Q: The target is an antibiotic biosynthesis monooxygenase from Desulfobulbaceae bacterium A2, and the design is a 94-residue minibinder.

Target sequence: MLAVVVELHVEEQQRQEYLQLAARLGQQLEQIDGFLSIERFESLSQPGRILSLSYWRDEEAVARWRQQEAHRAAQSQARNGLLRQYRFTVLQALRQYGKEARDQAPVDSRSFHGV

Starting design: GPTLDDIVEAYAEKGLAFDSTGEYIMFLIGIKRSSESDEDIDRKLEENREWMRESFREVLRENGVENDEELVREVNEMIEANIAEYRELIDLLN

Here is the predicted structure of the unmutated complex.
């Protein structure tokens, strides 16, 4: 399971428009085999900083997503300077667990929480 | 011979495709905010269509397939689908 984290800054005047389009484009991701989820968060301490967190079954799912993105052509001049300060991080999940899904929790945490 | 996916990959390697969903979104917002009317939006989208057609024609030529009528048709259909999506998404911002 992979996570893709995107960190970016959006100017206050553009924030609502950004979030509206991001939500609509996020709906298209549900059609990709191996897409699991996506959600966007705003920083509590840095206004305009947005984090997009998505989860994917495997690298093939992320590759299908990137192939879909590559079909969106644009002018190179328009692409330069569109985003200020963005970063992509692709992460492999080593473990995932929560209050109910305990099978990957640490052994002492699983025993302590009654699993 | 080269496929549509091969041509799209070559196009992206030239730095002509969006690097991220965020860049795509900001491009659309930029068209909307710099436009005074629907006619102005349509004019800018027509300029983008012609730019994409010319840019892809160059990539097809560089790959020796500028005379492959089926591949040229596939590229142009993709361009039209992209322009239609740009218009649809810009309209959501009204």
């Amino acid at each position: 399971m992979l996570a893709v984290v995107v960190e970016l800054h959006v100017e206050e005047q553009q924030r609502q428009e950004y979030l509206q389009l991001a939500a609509r484009l996020g709906q298209q991701l549900e059609q990709i085999d191996g897409f699991l989820s996506i959600e966007r968060f705003e920083s509590l301490s840095q206004p305009g900083r947005i984090l997009s967190l998505s989860y994917w079954r495997d690298e093939e799912a992320v590759a299908r997503w990137r192939q879909q993105e590559a079909h969106r052509a644009a002018q190179s001049q328009a692409r330069n300077g569109l985003l200020r300060q963005y970063r992509f991080t692709v992460l492999q999940a080593l473990r995932q667990y929560g209050k109910e899904a305990r099978d990957q929790a640490p052994v002492d945490s699983r025993s302590f929480h009654g699993v | 011979g080269p496929t549509l996916d091969d041509i799209v990959e070559a196009y992206a390697e030239k730095g002509l495709a969006f690097d991220s969903t965020g860049e795509y979104i900001m491009f659309l917002i930029g068209i909307k905010r710099s436009s005074e009317s629907d006619e102005d939006i349509d004019r800018k989208l027509e300029e983008n269509r012609e730019w994409m057609r010319e840019s892809f024609r160059e990539v097809l030529r560089e790959n020796g397939v500028e005379n492959d009528e089926e591949l040229v048709r596939e590229v142009n259909e993709m361009i039209e689908a992209n322009i239609a999506e740009y218009r649809e998404l810009i309209d959501l911002l009204n």

How does the design sit?

A: Structures and outcomes here are all computed, with each edit's effect inferred from a modelled complex rather than measured. Binder helix 2 lies against target Y18, L21, L25 and L83, and the loop before it meets target R72 to A74 and R79. Helices 1 and 3 touch the target between Q67 and Q75, while helix 4 runs from target H71 to L21 and R24. This design is the first template, the best so far, against which edits are judged.

Q: The first round is E23D+I29L, in helix 2. Binder E23 forms a salt bridge with target R79, hydrogen-bonds to target Y86 and touches L83; binder I29 rests on target Q14, E17 and Y18. Does the pair disrupt association?

A: Yes, it is predicted to be severely disrupted. D23 keeps only L83, and L29 trades Q14 for L21. Aspartate may be too short to reach its polar partners, though neither edit is tested alone.

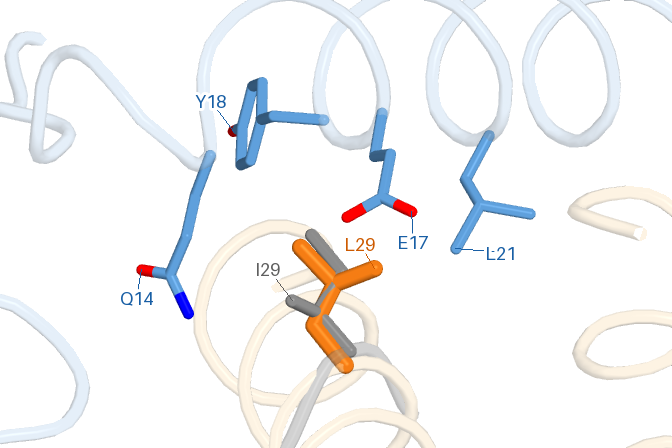
I29L beside target Q14, E17, Y18 and L21, with the old side chain gray, the new one orange and target residues blue. Dashes in these pictures mark polar contacts in a single prediction; the text counts only contacts that most of the models share.

Q: Binder G22, in helix 2, only grazes target Y18 and L83. Is G22D predicted to be the better binder?

A: Yes, predicted better, and it becomes the template. D22 packs against target V6 and L8, hydrogen-bonds to Y18 and S52, and forms a salt bridge with R40. It seems to fill a vacancy while satisfying the polar groups lining it.

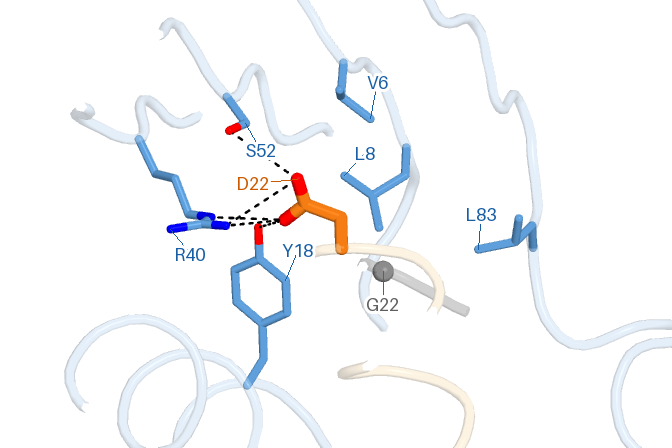
G22D with target V6, L8, Y18, R40 and S52.

Q: Binder W51, in helix 3, leans on target A74 and Q75. Is binding lost with W51F?

A: No, it is predicted to be preserved, and the template stands. Phenylalanine touches the same residues, so a smaller aromatic apparently suffices.

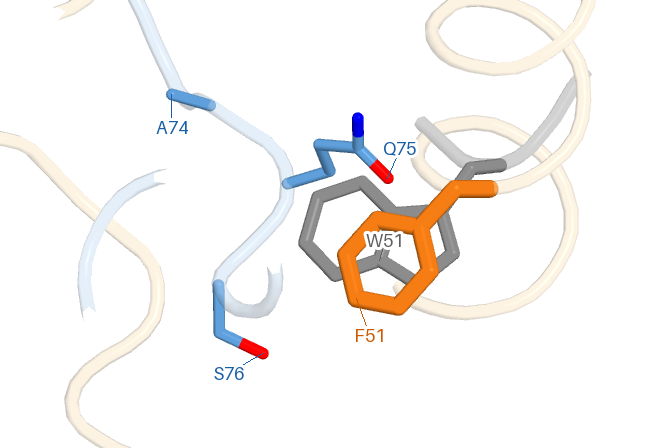
W51F with target A74, Q75 and S76.

Q: Binder N82, in helix 4, hydrogen-bonds to the backbone of target H71. Is N82D expected to bind less well than the template?

A: No, better binding is predicted, and N82D joins the template. D82 both hydrogen-bonds to H71 and packs against it, while binder N48 picks up target A73 and A74. A carboxylate is a good partner for histidine and may help seat this target loop.

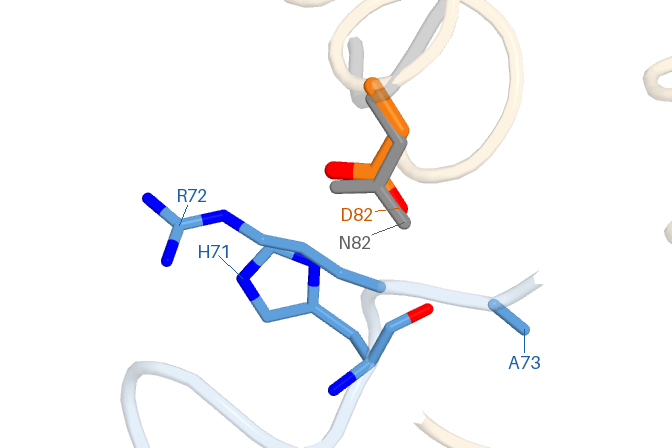
N82D with target H71, R72 and A73.

Q: Binder E85, in helix 4, hydrogen-bonds to target Q28 and pairs with R72. Which way does E85Q shift predicted affinity?

A: Downward; predicted affinity drops. Q85 hydrogen-bonds to R72, but the salt bridge and the Q28 bond go, as does binder D82's bond to target H71. With the shape nearly unchanged, the charge is probably what matters.

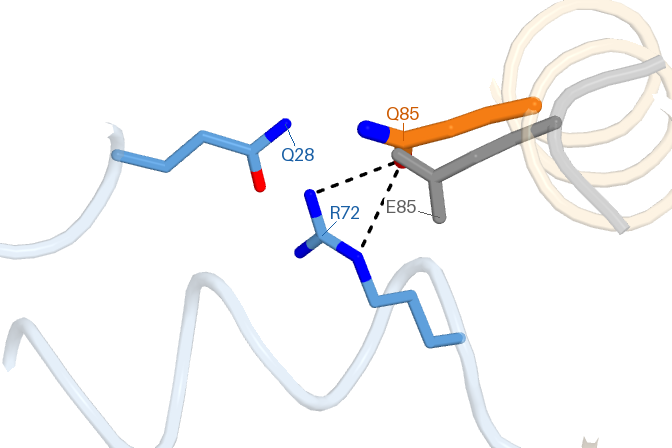
E85Q with target Q28 and R72.

Q: Binder T21, at the start of helix 2, touches target L25 and hydrogen-bonds to E69. Which is predicted to bind more tightly, T21I or the template?

A: Neither; the predictions look equivalent, so T21 stays. Isoleucine gives up the hydrogen bond but nestles against target L25, L29 and W65, which may be an even exchange.

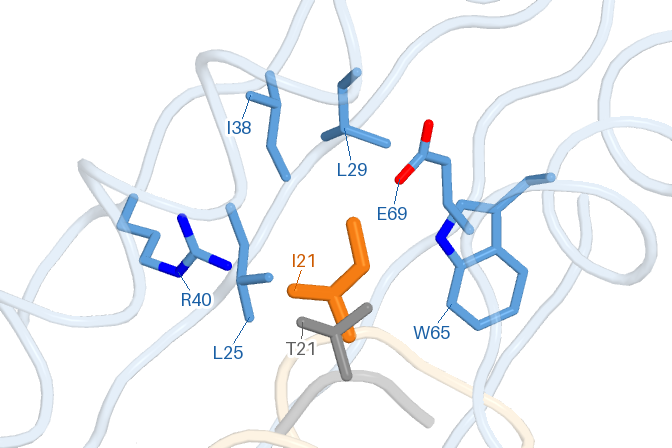
T21I with target L25, L29, W65 and E69.

Q: Binder M78, in helix 4, lies against target H71. Does M78H disrupt association?

A: Yes, the prediction is weaker association. H78 still touches H71 and even adds a hydrogen bond to its backbone, so the local contacts don't explain the decline. Elsewhere, binder L16 loses its backbone bond to target R79.

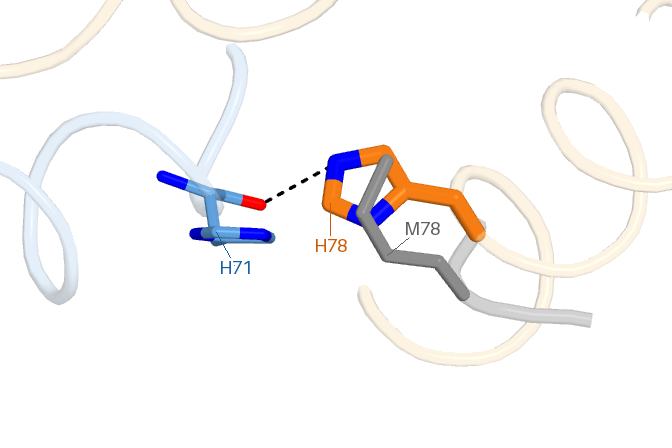
M78H with target H71.

Q: Next is A17D+F18Y, in the binder's loop. A17 touches target A70, and its backbone bonds to R79. F18 makes backbone bonds to target R66 and R72 and packs against R72, A73, A74 and R79. Is this variant predicted to be better?

A: No, predicted worse. D17 gains a salt bridge with target R66, but Y18 loses the backbone bond to R66 and the packing against R79. The loop may sit less snugly, though either edit could be responsible.

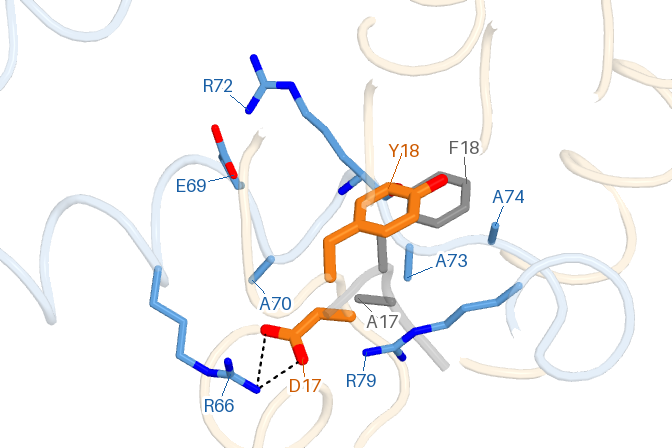
A17D+F18Y with target R66, A70, R72, A73, A74 and R79.

Q: Binder D22 now touches target V6 and L8, hydrogen-bonds to Y18 and pairs with R40. Is binding lost with D22M?

A: Yes, predicted binding declines sharply. Methionine packs against target V6, L8, Y18, Y86 and F88, but loses the hydrogen bond and salt bridge. Given that aspartate also beats glycine, the pocket seems to reward polar pairing more than filling alone.

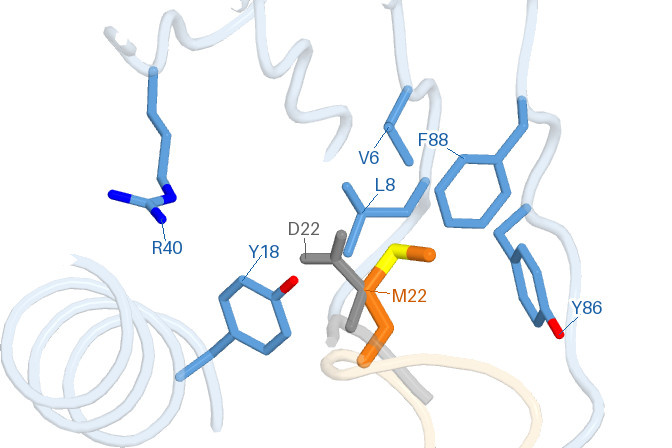
D22M with target V6, L8, Y18, R40, Y86 and F88.

Q: Binder E47, in helix 3, has no lasting contact with the target. Is E47R expected to bind less well than the template?

A: No, comparable binding is predicted, and the template is unchanged. Arginine finds no partner either, which is probably why reversing the charge matters little.

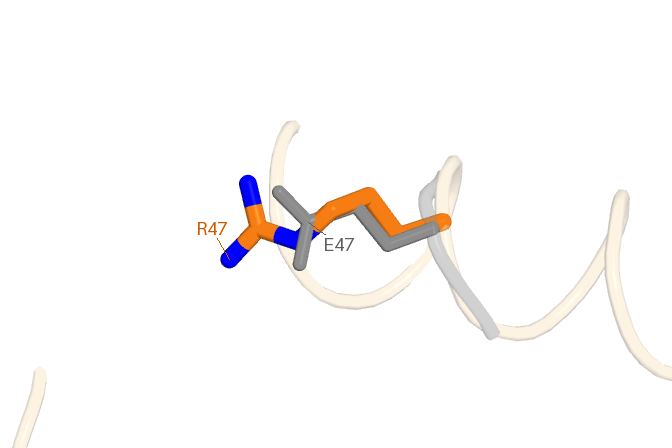
E47R, with no target residue near enough to draw.

Q: Binder Y86, in helix 4, rests on target R72 and hydrogen-bonds to the backbone of A73. Which way does Y86R move predicted affinity?

A: Downward, by the prediction. Arginine keeps the A73 bond but loses the packing against R72. Replacing an aromatic ring with a positive charge is probably unfavorable beside a target arginine.

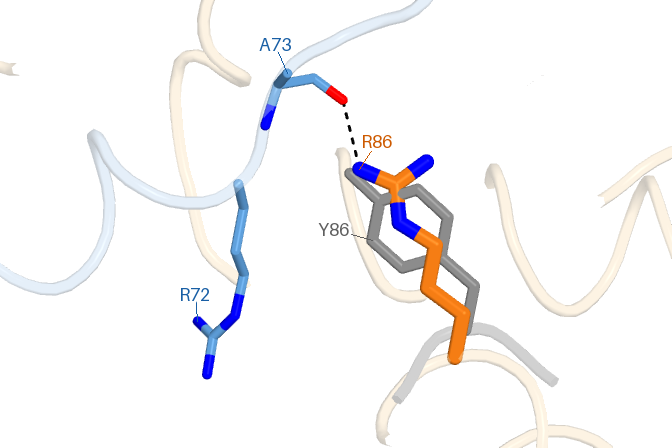
Y86R with target R72 and A73.

Q: A17E+F18W returns to the binder's loop, where A17 meets target A70 and R79, and F18 meets target R66, R72 to A74 and R79. Which is predicted to bind more tightly, variant or template?

A: The template, by a wide predicted margin. E17 pairs with target R66, but W18 loses the backbone bond to R66 and the packing against A73 and R79. Tryptophan may be too bulky here, although its effect can't be separated from the glutamate's.

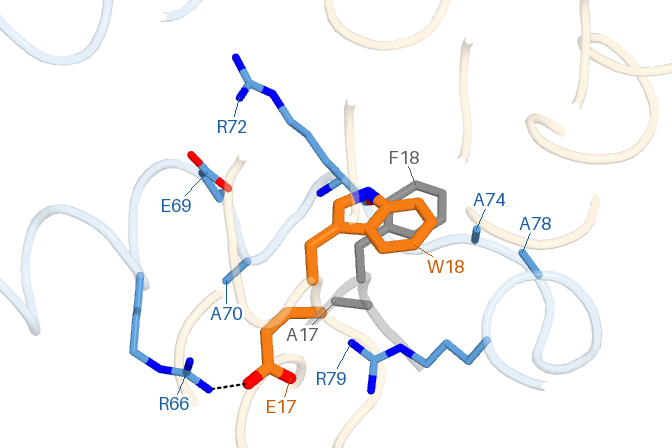
A17E+F18W with target R66, A70, R72, A74 and R79.

Q: Binder R33, in helix 2, touches target Q13 and Q14, bonds to the Q13 backbone and forms a salt bridge with E17. Does R33H disrupt association?

A: No, association is predicted to be unaffected, and R33 stays. Histidine touches target Q14 and E17 and hydrogen-bonds to the latter, which seems enough at this edge.

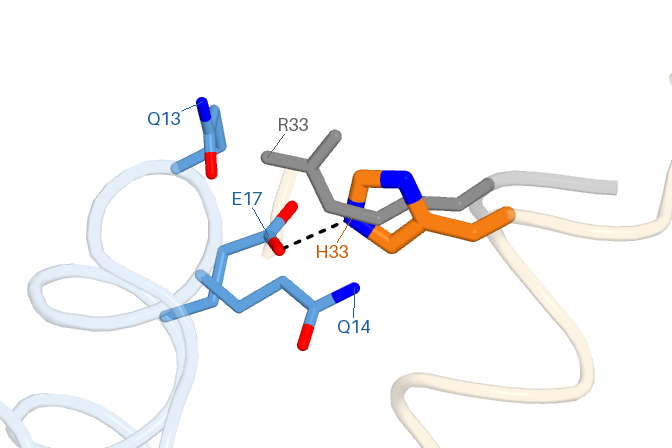
R33H with target Q13, Q14 and E17.

Q: Now F18Q+E47N. Binder F18 spreads over target R72 to A74 and R79, with backbone bonds to R66 and R72, while binder E47 has no regular partner. Is this predicted to be the better binder?

A: No, predicted worse. Q18 retains only packing against target R72, and N47 just brushes Q75. Since position 47 tolerates arginine, losing the phenyl ring is the likelier cause, though that is not isolated.

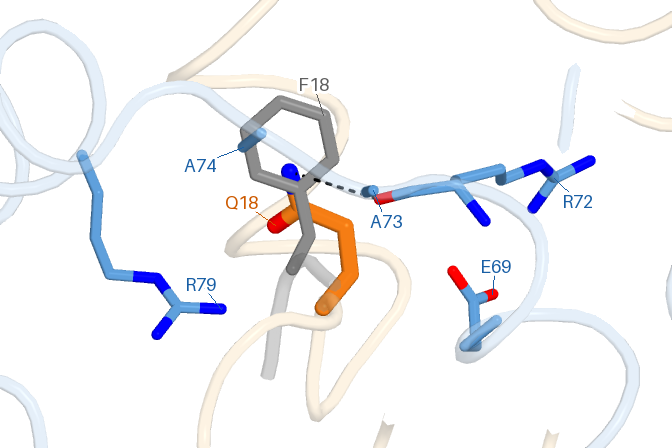
F18Q with target R72, A73, A74 and R79.

Q: Binder P2, just before helix 1, makes no persistent contact with the target. Is binding lost with P2L?

A: No, it is preserved in the prediction, and the template stands. Leucine also stays clear of the target, so it presumably has little to contribute.

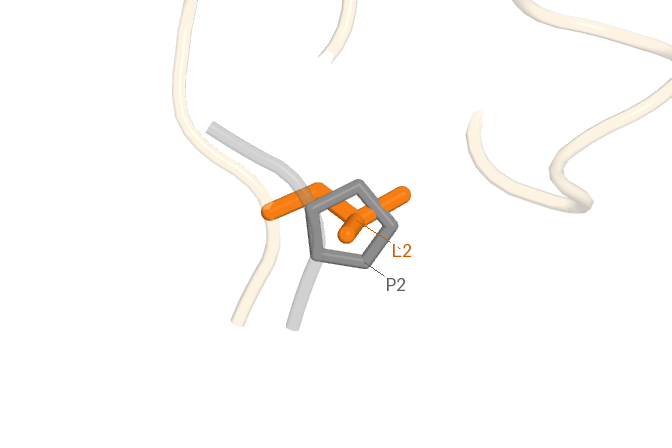
P2L, with no target residue close enough to show.

Q: In G30S+L92M, binder G30 in helix 2 has no stable target contact, and binder L92 in helix 4 touches target R24. Is this variant expected to bind less well than the template?

A: No, better binding is predicted, and both edits enter the template. M92 packs against target Q20, L21 and R24, with a backbone bond to Q20, while S30 skims target L82. Binder M26 and I29 also gain packing, on target L82 and L21 respectively. Methionine's flexible reach is a plausible reason, but the credit belongs to the pair.

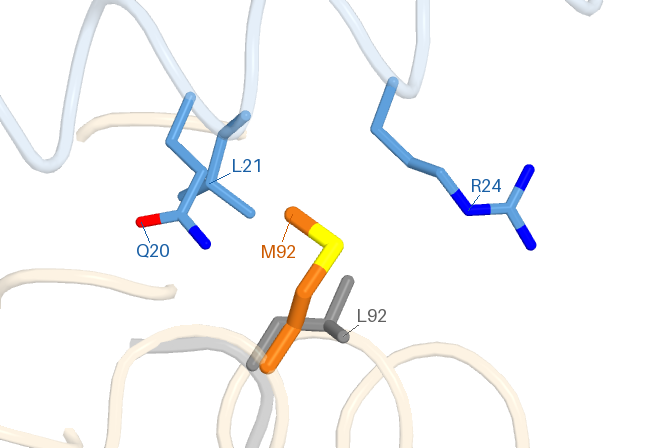
L92M with target Q20, L21 and R24.

Q: Binder F56, in helix 3, makes only glancing contact with target H71. Which way does F56Q shift predicted affinity?

A: Neither way; predicted affinity is about unchanged, and F56 stays. Glutamine has no consistent target contact, suggesting the ring adds little at the interface.

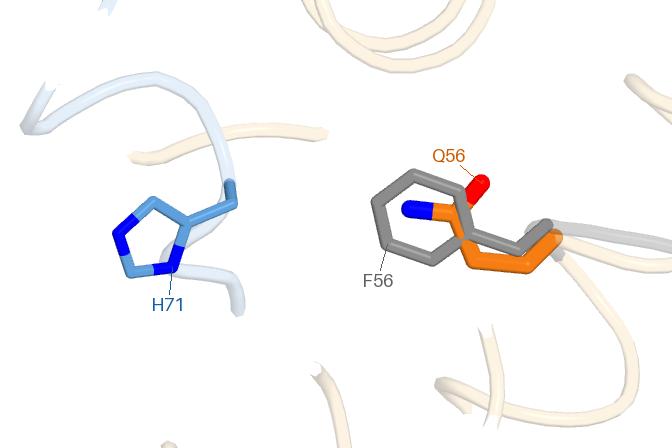
F56Q with target H71.

Q: Binder N48, in helix 3, hydrogen-bonds to the backbone of target A73 and touches A74. Which is predicted to bind more tightly, N48Y or the template?

A: The template is predicted to bind far more tightly. Tyrosine loses both contacts and lies against target Q75 instead, while binder F18 loses target R66 and R79, and binder F27 loses target A74. The large ring probably displaces a loop that the small amide holds in place.

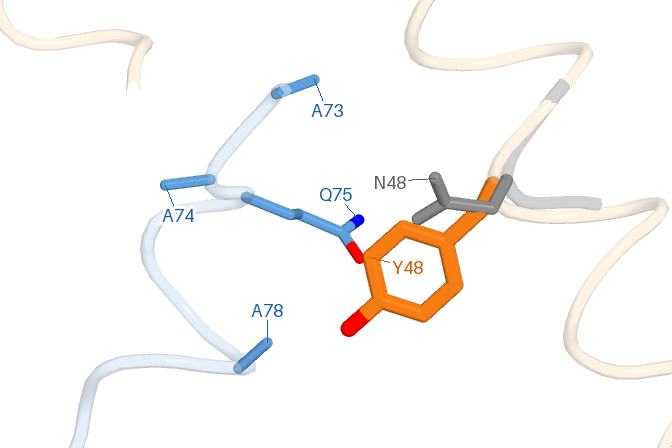
N48Y with target A73, A74, Q75 and A78.

Q: In M26A+E88S, binder M26 in helix 2 touches target L82, and binder E88 in helix 4 forms a salt bridge with target R24. Does the pair disrupt association?

A: Yes, weaker association is predicted. A26 still touches L82, but S88 has no partner, and binder D22 loses its salt bridge with target R40. The lost charge pairs may explain it, though the edits' shares are unknown.

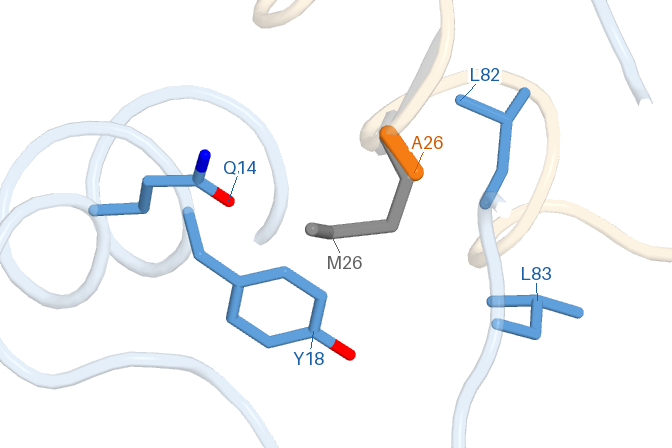
M26A+E88S at position 26, with target Q14, Y18, L82 and L83.

Q: Which design comes out best overall?

A: The one carrying G22D+G30S+N82D+L92M. It is predicted to bind far better than the starting design, with a confidently modelled interface.

Final design: GPTLDDIVEAYAEKGLAFDSTDEYIMFLISIKRSSESDEDIDRKLEENREWMRESFREVLRENGVENDEELVREVNEMIEADIAEYRELIDMLN

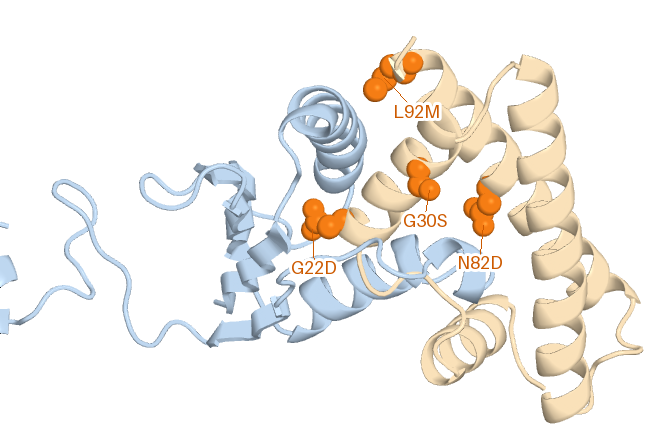
The whole final complex, with the target pale blue, the binder pale orange and side chains that differ from the start as orange spheres.

Q: What does this target want from a binder?

A: The predictions favor acidic side chains facing its basic groups: binder D22 against target R40 and Y18, binder D82 against target H71, and binder E85 against target R72. Binder E23 and E88, facing target R79 and R24, also look worth keeping, although each is changed only alongside another edit.

They also favor a close fit around the target loop from H71 to A74, with a small polar residue at binder position 48, methionine at 78, tyrosine at 86 and, judging from paired edits, phenylalanine at 18. Nonpolar side chains on helices 2 and 4 cover target L21 and L25, and methionine at binder position 92 is favored together with serine at 30. Binder positions 2, 21, 33, 47, 51 and 56 tolerate the replacements tried, without gain.

The predictions argue against removing the charge at binder position 22 or 85, putting a bulky ring at 48, or placing arginine at 86. They also warn against chasing a single new contact, since acids at binder position 17 reach target R66 yet appear only in variants predicted to be weaker.